# Side-chain chemistry of a minibinder against an MsrB domain

A surface built largely from loops, with aromatic rings, exposed backbone and charges of both signs close together, poses a mixed chemical problem. A binder has to cover the nonpolar patches while supplying partners for the polar groups it takes out of water. An MsrB domain-containing protein presented such a site to a helical minibinder of 81 residues.

Target sequence: MTTPLTNCAGPQEKDGSKDMSDEEWRRILTAQEYHILREKGTDPVGGKYDDVFDEGEYVCAGCKTPLYLSSMKFACGCGWPGFYDCIPKRVREQPDRDGRRVEIVCNVCNSHLGHVFRGEGFRNPPPNERHCVNSTSIIFRPTQQS

Starting binder sequence: GMFEDQKDVLRELAREAGLSEKDFERAFELFKKNHYKHVEKVLKGMSKETRKRFLAGFLPNRFLDFLDIFKEELKKERARQ

All structures and binding effects described here came from computation rather than experiment. Each variant carried one substitution and was compared with the reference, meaning the best design up to that point, which at first was the starting binder.

## p.His35Phe

Under p.His35Phe, the interface was predicted to become neither stronger nor weaker. The binder's His35, in helix 2, only grazed target Cys78, whereas phenylalanine lay against Val45, Cys78 and Trp80. Elsewhere, the backbone of binder Leu64 lost its hydrogen bond to target Arg101, and binder Arg62 came near the like charge of target Arg130. These costs may have offset the added nonpolar contact, and the reference was unchanged.

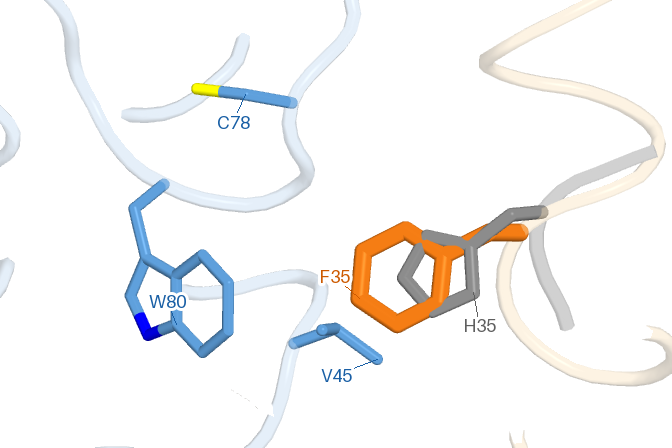
The p.His35Phe site, with the old side chain in gray, the new one in orange, and target Val45, Cys78 and Trp80 in blue. Dashes in these pictures mark polar contacts in a single prediction; the text counts only contacts that most of the models share.

## p.Asn61Val

When p.Asn61Val was tried, modelled binding dropped steeply. The binder's Asn61, in helix 3, had rested on target Phe117 and hydrogen-bonded to Glu120. The valine variant could not be placed reliably on the target, so its contacts were unknown. Valine has no polar side-chain group, which made loss of the amide's hydrogen bond a plausible cause.

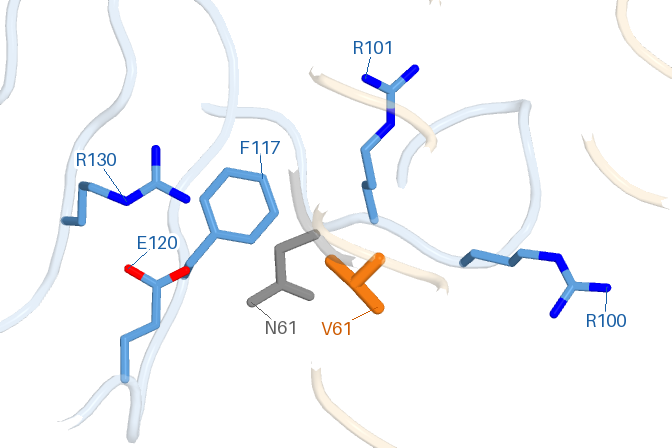
Binder p.Asn61Val with target Arg100, Arg101, Phe117, Glu120 and Arg130.

## p.Leu64Gln

With p.Leu64Gln, the binder was expected to hold the target far more loosely. Leu64, in helix 3, had nestled against target Arg100 and Arg101, with its backbone hydrogen-bonded to Arg101. No dependable arrangement emerged for the variant. Arginine has a hydrocarbon stem beneath its charged tip, and leucine's compact nonpolar shape probably suited those stems better than a polar amide did.

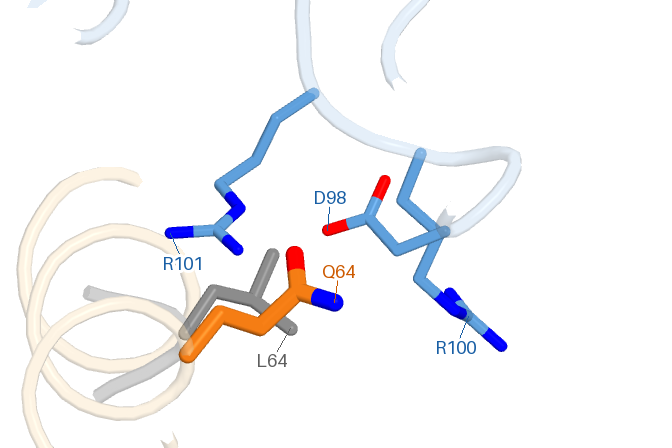
Binder p.Leu64Gln beside target Asp98, Arg100 and Arg101.

## p.Leu64Pro

Placed in the reference, p.Leu64Pro shifted predicted binding very unfavorably. Leucine's contacts with target Arg100 and Arg101 gave way to an uncertain binding geometry. Proline lacks both leucine's reach and the backbone NH that a helix uses for hydrogen bonding, so it may have distorted helix 3 as well as removing packing.

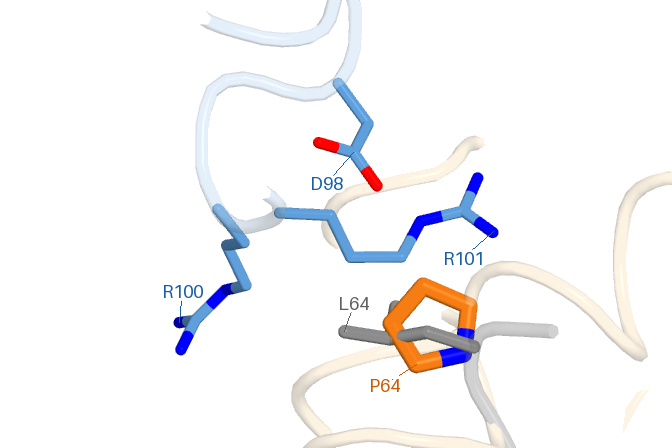
The p.Leu64Pro variant laid onto the reference pose, with target Asp98, Arg100 and Arg101.

## p.Glu72Gln

According to the prediction, p.Glu72Gln made the binder no better or worse at holding the target. Glu72, in helix 3, had hydrogen-bonded to the target's His35, and glutamine bonded to the backbone of target Thr42 instead. One polar contact replaced another, suggesting that the negative charge mattered little here. The reference kept glutamate.

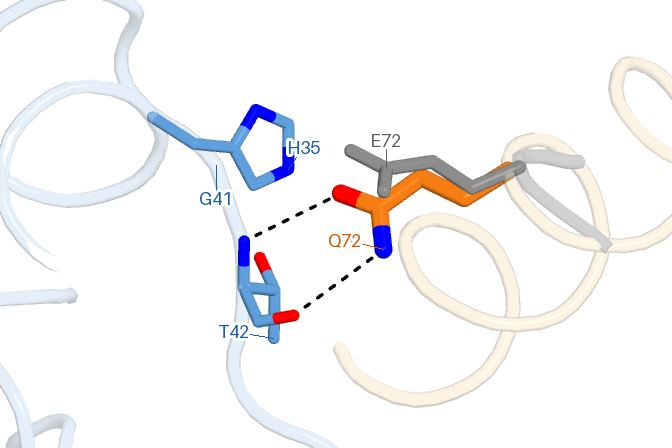
Binder p.Glu72Gln near target His35, Gly41 and Thr42.

## p.Glu73Gln

Relative to the reference, p.Glu73Gln made the computed interaction neither stronger nor weaker. Neither side chain at this helix 3 position kept up any contact with the target, so removing the charge presumably had little to disturb. The substitution was not carried forward.

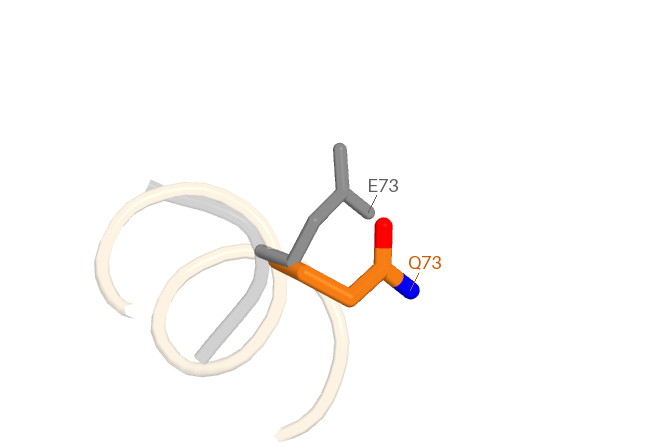
Binder p.Glu73Gln, with no target residue near enough to be drawn.

## p.Asp65Glu

Under p.Asp65Glu, the predicted interface became weaker. The binder's Asp65, in helix 3, had fitted against target Trp80 and Phe117 while forming a salt bridge with Arg101. The glutamate variant had no trustworthy placement. Because glutamate keeps the charge and adds only a methylene group, the result suggested that the reach of the carboxylate mattered in this spot.

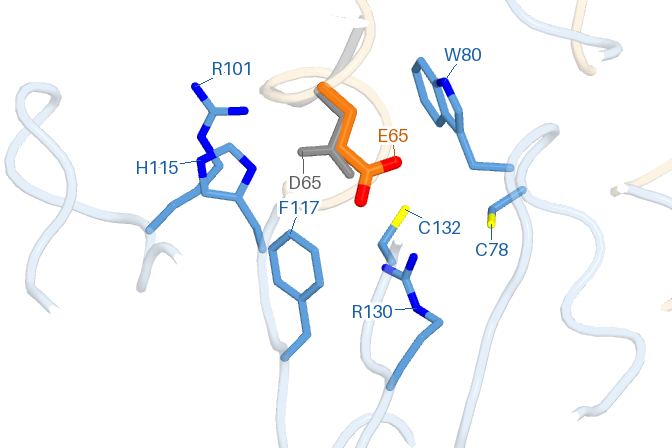
The p.Asp65Glu variant laid onto the reference pose, among target residues including Trp80, Arg101, His115 and Phe117.

## p.Asn61Tyr

When p.Asn61Tyr was tried, binding fell sharply in the model. Asparagine had engaged target Phe117 and Glu120, but with tyrosine the complex was too uncertain to interpret. Tyrosine can donate a hydrogen bond, yet its hydroxyl sits at the far end of a bulky ring and probably could not stand in for the short amide.

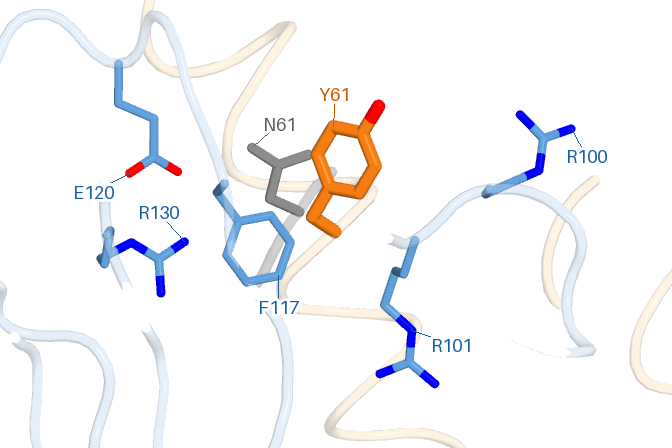
Binder p.Asn61Tyr with target Arg100, Arg101, Phe117, Glu120 and Arg130.

## p.Asp68Phe

With p.Asp68Phe, the design was predicted to bind much more loosely. Asp68, in helix 3, had touched and hydrogen-bonded to target Thr42 and formed a salt bridge with Arg101. The variant's position on the target was unresolved. A phenyl ring can supply neither polar interaction, although this substitution could not separate the loss of charge from the gain in bulk.

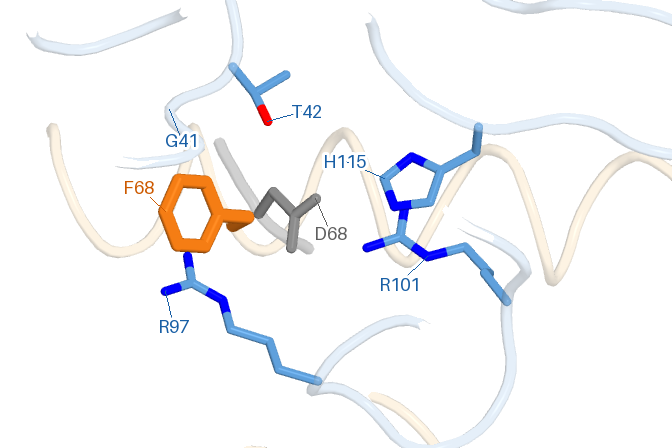
Binder p.Asp68Phe with target Gly41, Thr42, Arg97, Arg101 and His115.

## p.Asn61Leu

Introduced into the reference, p.Asn61Leu caused a large unfavorable shift in computed binding, and no convincing bound arrangement remained. Leucine is close to asparagine in size and branching but has a nonpolar side chain. The comparison suggested that covering target Phe117 was insufficient without a well-placed hydrogen bond to Glu120.

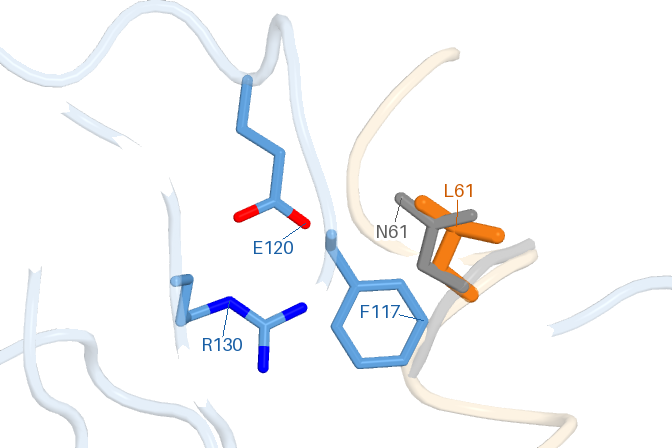
Binder p.Asn61Leu beside target Phe117, Glu120 and Arg130.

## p.His38Arg

According to the prediction, p.His38Arg made the binder better at holding the target. His38, in helix 2, had contacted only target Gly77. Arginine kept that contact, extended across Gly79 and formed a salt bridge with target Asp50. Glycines leave a loop's backbone accessible, and the long, positively charged side chain apparently could lie along it while reaching the carboxylate. This variant became the reference.

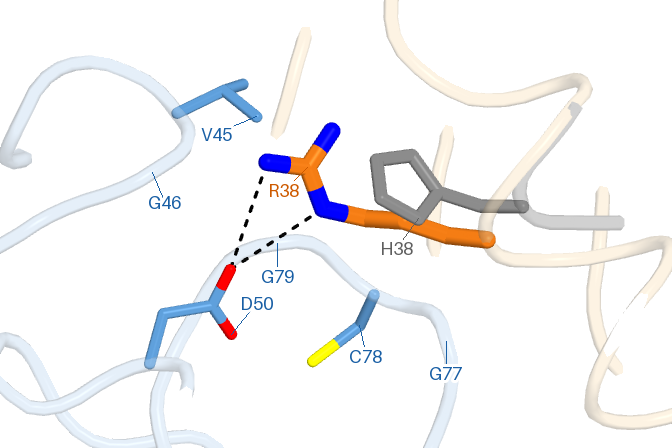
Binder p.His38Arg among target residues including Asp50, Gly77 and Gly79.

## p.Leu64Phe

Relative to the new reference, p.Leu64Phe made the modelled interaction far weaker. Leucine had still rested against target Arg100 and Arg101, whereas no contacts could be assigned with confidence to phenylalanine. Taken with glutamine and proline, this implied that the position depended on leucine's shape as well as its nonpolar character.

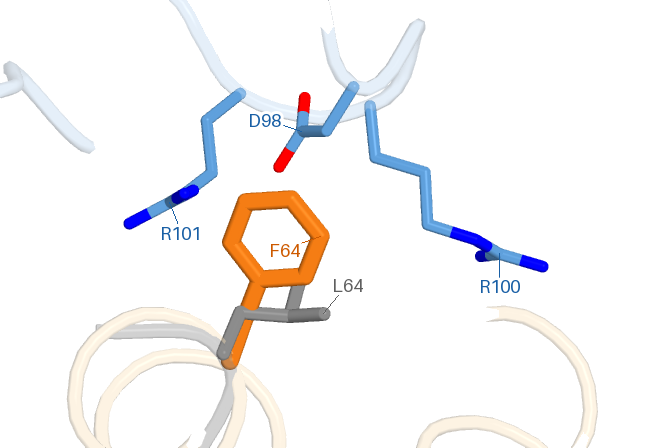
The p.Leu64Phe variant laid onto the reference pose, with target Asp98, Arg100 and Arg101.

## p.Thr50Glu

Under p.Thr50Glu, the interface was predicted to become stronger. The binder's Thr50, in helix 3, had made no lasting contact, while the longer, negatively charged glutamate formed a salt bridge with target Arg123. A hydrogen bond that the reference made from binder His35 to the backbone of target Cys78 disappeared, but the new charge pair seemed to outweigh it. The reference became p.His38Arg/p.Thr50Glu.

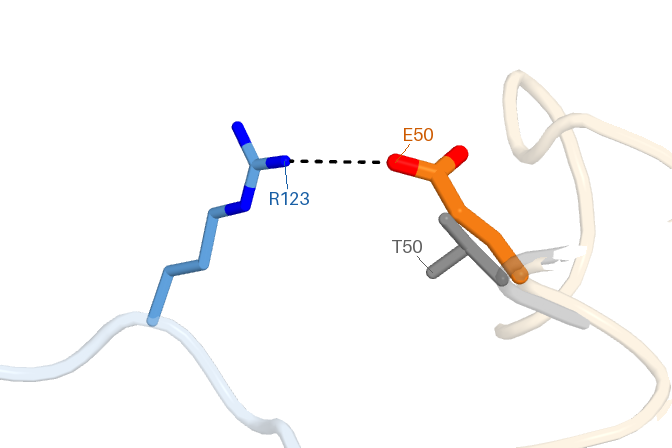
Binder p.Thr50Glu with target Arg123.

## p.Glu72Thr

When p.Glu72Thr was tried, modelled binding held steady. Glutamate's hydrogen bond to the target's His35 was lost, and the shorter threonine found no persistent partner. Together with the glutamine variant, this indicated that the bond contributed little, perhaps because water could satisfy the same groups. Glutamate was retained.

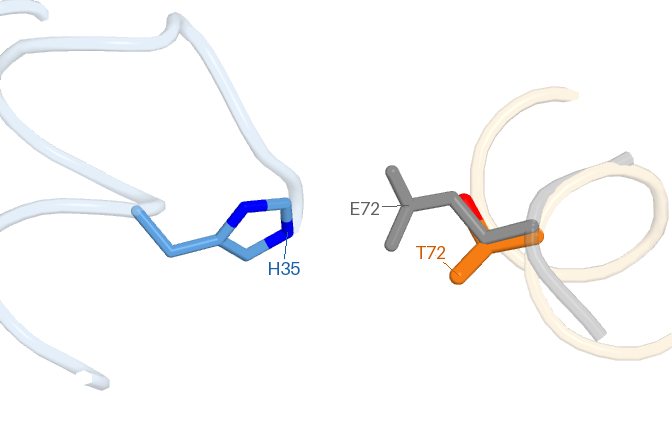
Binder p.Glu72Thr with the target's His35.

## p.Phe54Gln

With p.Phe54Gln, the design was expected to bind much like the reference. Phe54, in helix 3, had leaned on target Phe122, whereas glutamine hydrogen-bonded to the backbone of Glu120.

Other binder residues adjusted. Arg38 gained contact with target Val45, Phe58 traded target Cys78 and Arg130 for Glu120, and Arg62 moved its hydrogen bond from the backbone of target Cys78 to that of Cys76. Gains and losses apparently balanced, and the substitution was not kept.

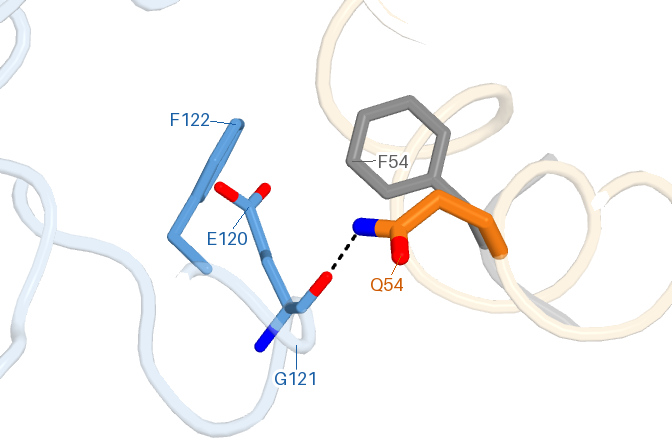
Binder p.Phe54Gln beside target Glu120, Gly121 and Phe122.

## p.Asn61Leu on the p.His38Arg/p.Thr50Glu background

Placed in this reference, p.Asn61Leu again shifted predicted binding very unfavorably. Asparagine had maintained its contacts with target Phe117 and Glu120, and leucine once more left the docking uncertain. The salt bridges added elsewhere evidently did not compensate for losing the amide.

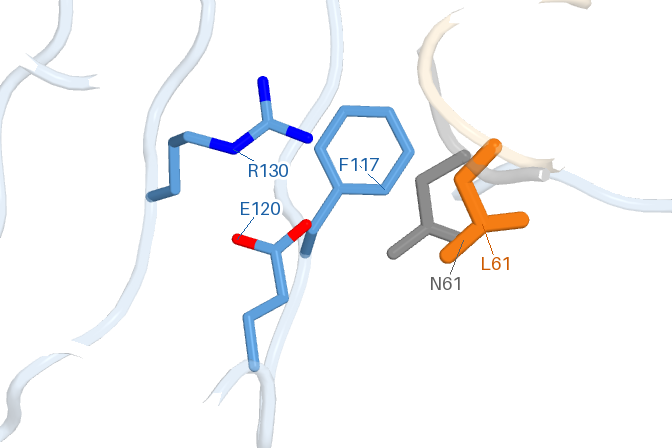
Binder p.Asn61Leu with target Phe117, Glu120 and Arg130.

## p.Ile69Trp

According to the prediction, p.Ile69Trp made the binder far better at holding the target. Ile69, in helix 3, had touched target Thr42, Asp43, Pro44 and Trp80. Tryptophan stayed on the Thr42 to Pro44 stretch but gave up Trp80. Elsewhere, binder Asn34 met target Val45, binder His35 regained its hydrogen bond to the backbone of target Cys78, and binder Phe58 reached target Gly77.

A broad indole ring generally packs well against proline and loop backbone, and it may have helped seat the rest of the binder. The contacts at position 69 alone did not explain so large a gain. The substitution was carried into the reference.

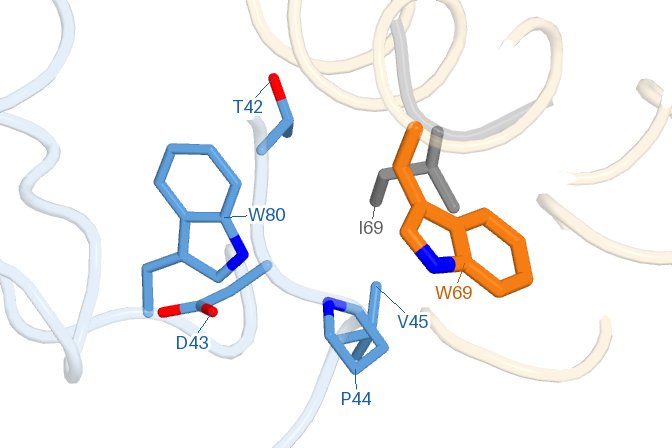
Binder p.Ile69Trp with target Thr42, Asp43, Pro44, Val45 and Trp80.

## p.Phe58Val

Relative to the reference, p.Phe58Val made the computed interaction weaker. Phe58, in helix 3, had spanned target Gly77, Cys78, Phe122 and Arg130, while valine touched only Glu120. Binder Asn34 and His35 lost their packing against target Val45 and Cys78, respectively, and the salt bridge from binder Glu50 to target Arg123 broke.

Binder Arg62 gained hydrogen bonds to the backbone of target Cys76 and Gly77, but also approached the positive charge of Arg130. Valine was probably too small to bridge the loops as the ring had, and phenylalanine was retained.

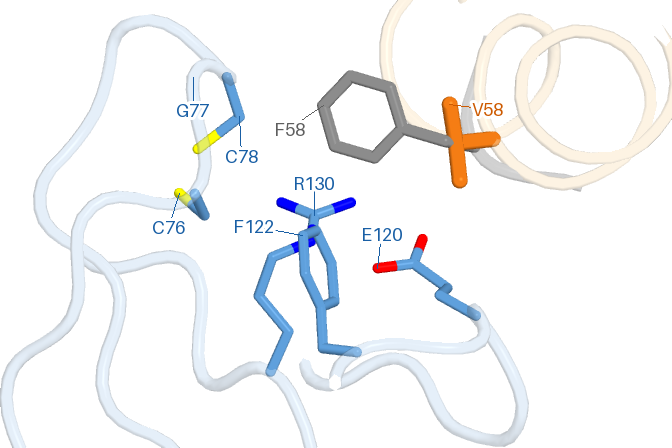
Binder p.Phe58Val with target Cys76, Gly77, Cys78, Glu120, Phe122 and Arg130.

## p.His38Arg/p.Thr50Glu/p.Ile69Trp

The best design overall was p.His38Arg/p.Thr50Glu/p.Ile69Trp. Its predicted binding ranked far above that of the starting binder, and its interface was modelled with confidence.

Final binder sequence: GMFEDQKDVLRELAREAGLSEKDFERAFELFKKNHYKRVEKVLKGMSKEERKRFLAGFLPNRFLDFLDWFKEELKKERARQ

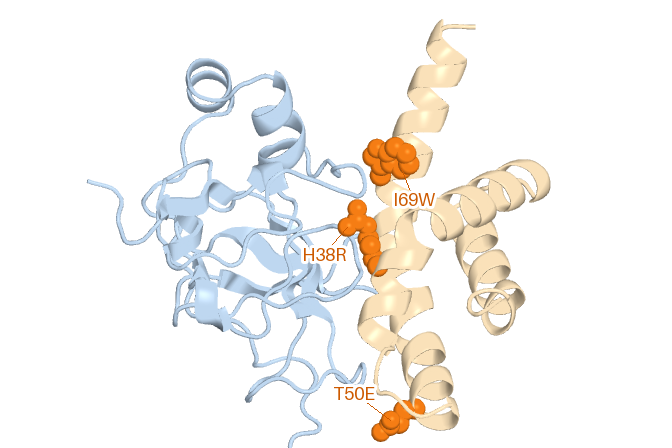
The whole final complex, with the target in pale blue, the binder in pale orange, and the side chains that differ from the start as orange spheres.

## What the predictions favored at this site

The predictions favored a closely fitted set of binder side chains along helix 3. These were the short amide of Asn61 against target Phe117 and Glu120, the aliphatic Leu64 against target Arg100 and Arg101, and the carboxylates of Asp65 and Asp68 paired with target Arg101. Large rings were preferred on either side, with binder Phe58 between target Cys78 and Phe122, and binder Trp69 on the target's Thr42 to Pro44 loop. Long, complementary charges added to modelled binding, with binder Arg38 meeting target Asp50 and binder Glu50 meeting target Arg123.

Binder positions 35, 54, 72 and 73 tolerated the substitutions tried. Binder Leu13, Glu16, Asn34, Val42 and Arg62 also contacted the target but were never varied, so their importance remained open.

The changes to avoid, as predicted, were nonpolar or aromatic replacements for Asn61, glutamine, proline or phenylalanine at position 64, a longer acid at 65, a phenyl ring in place of the acid at 68, and a side chain as small as valine at 58.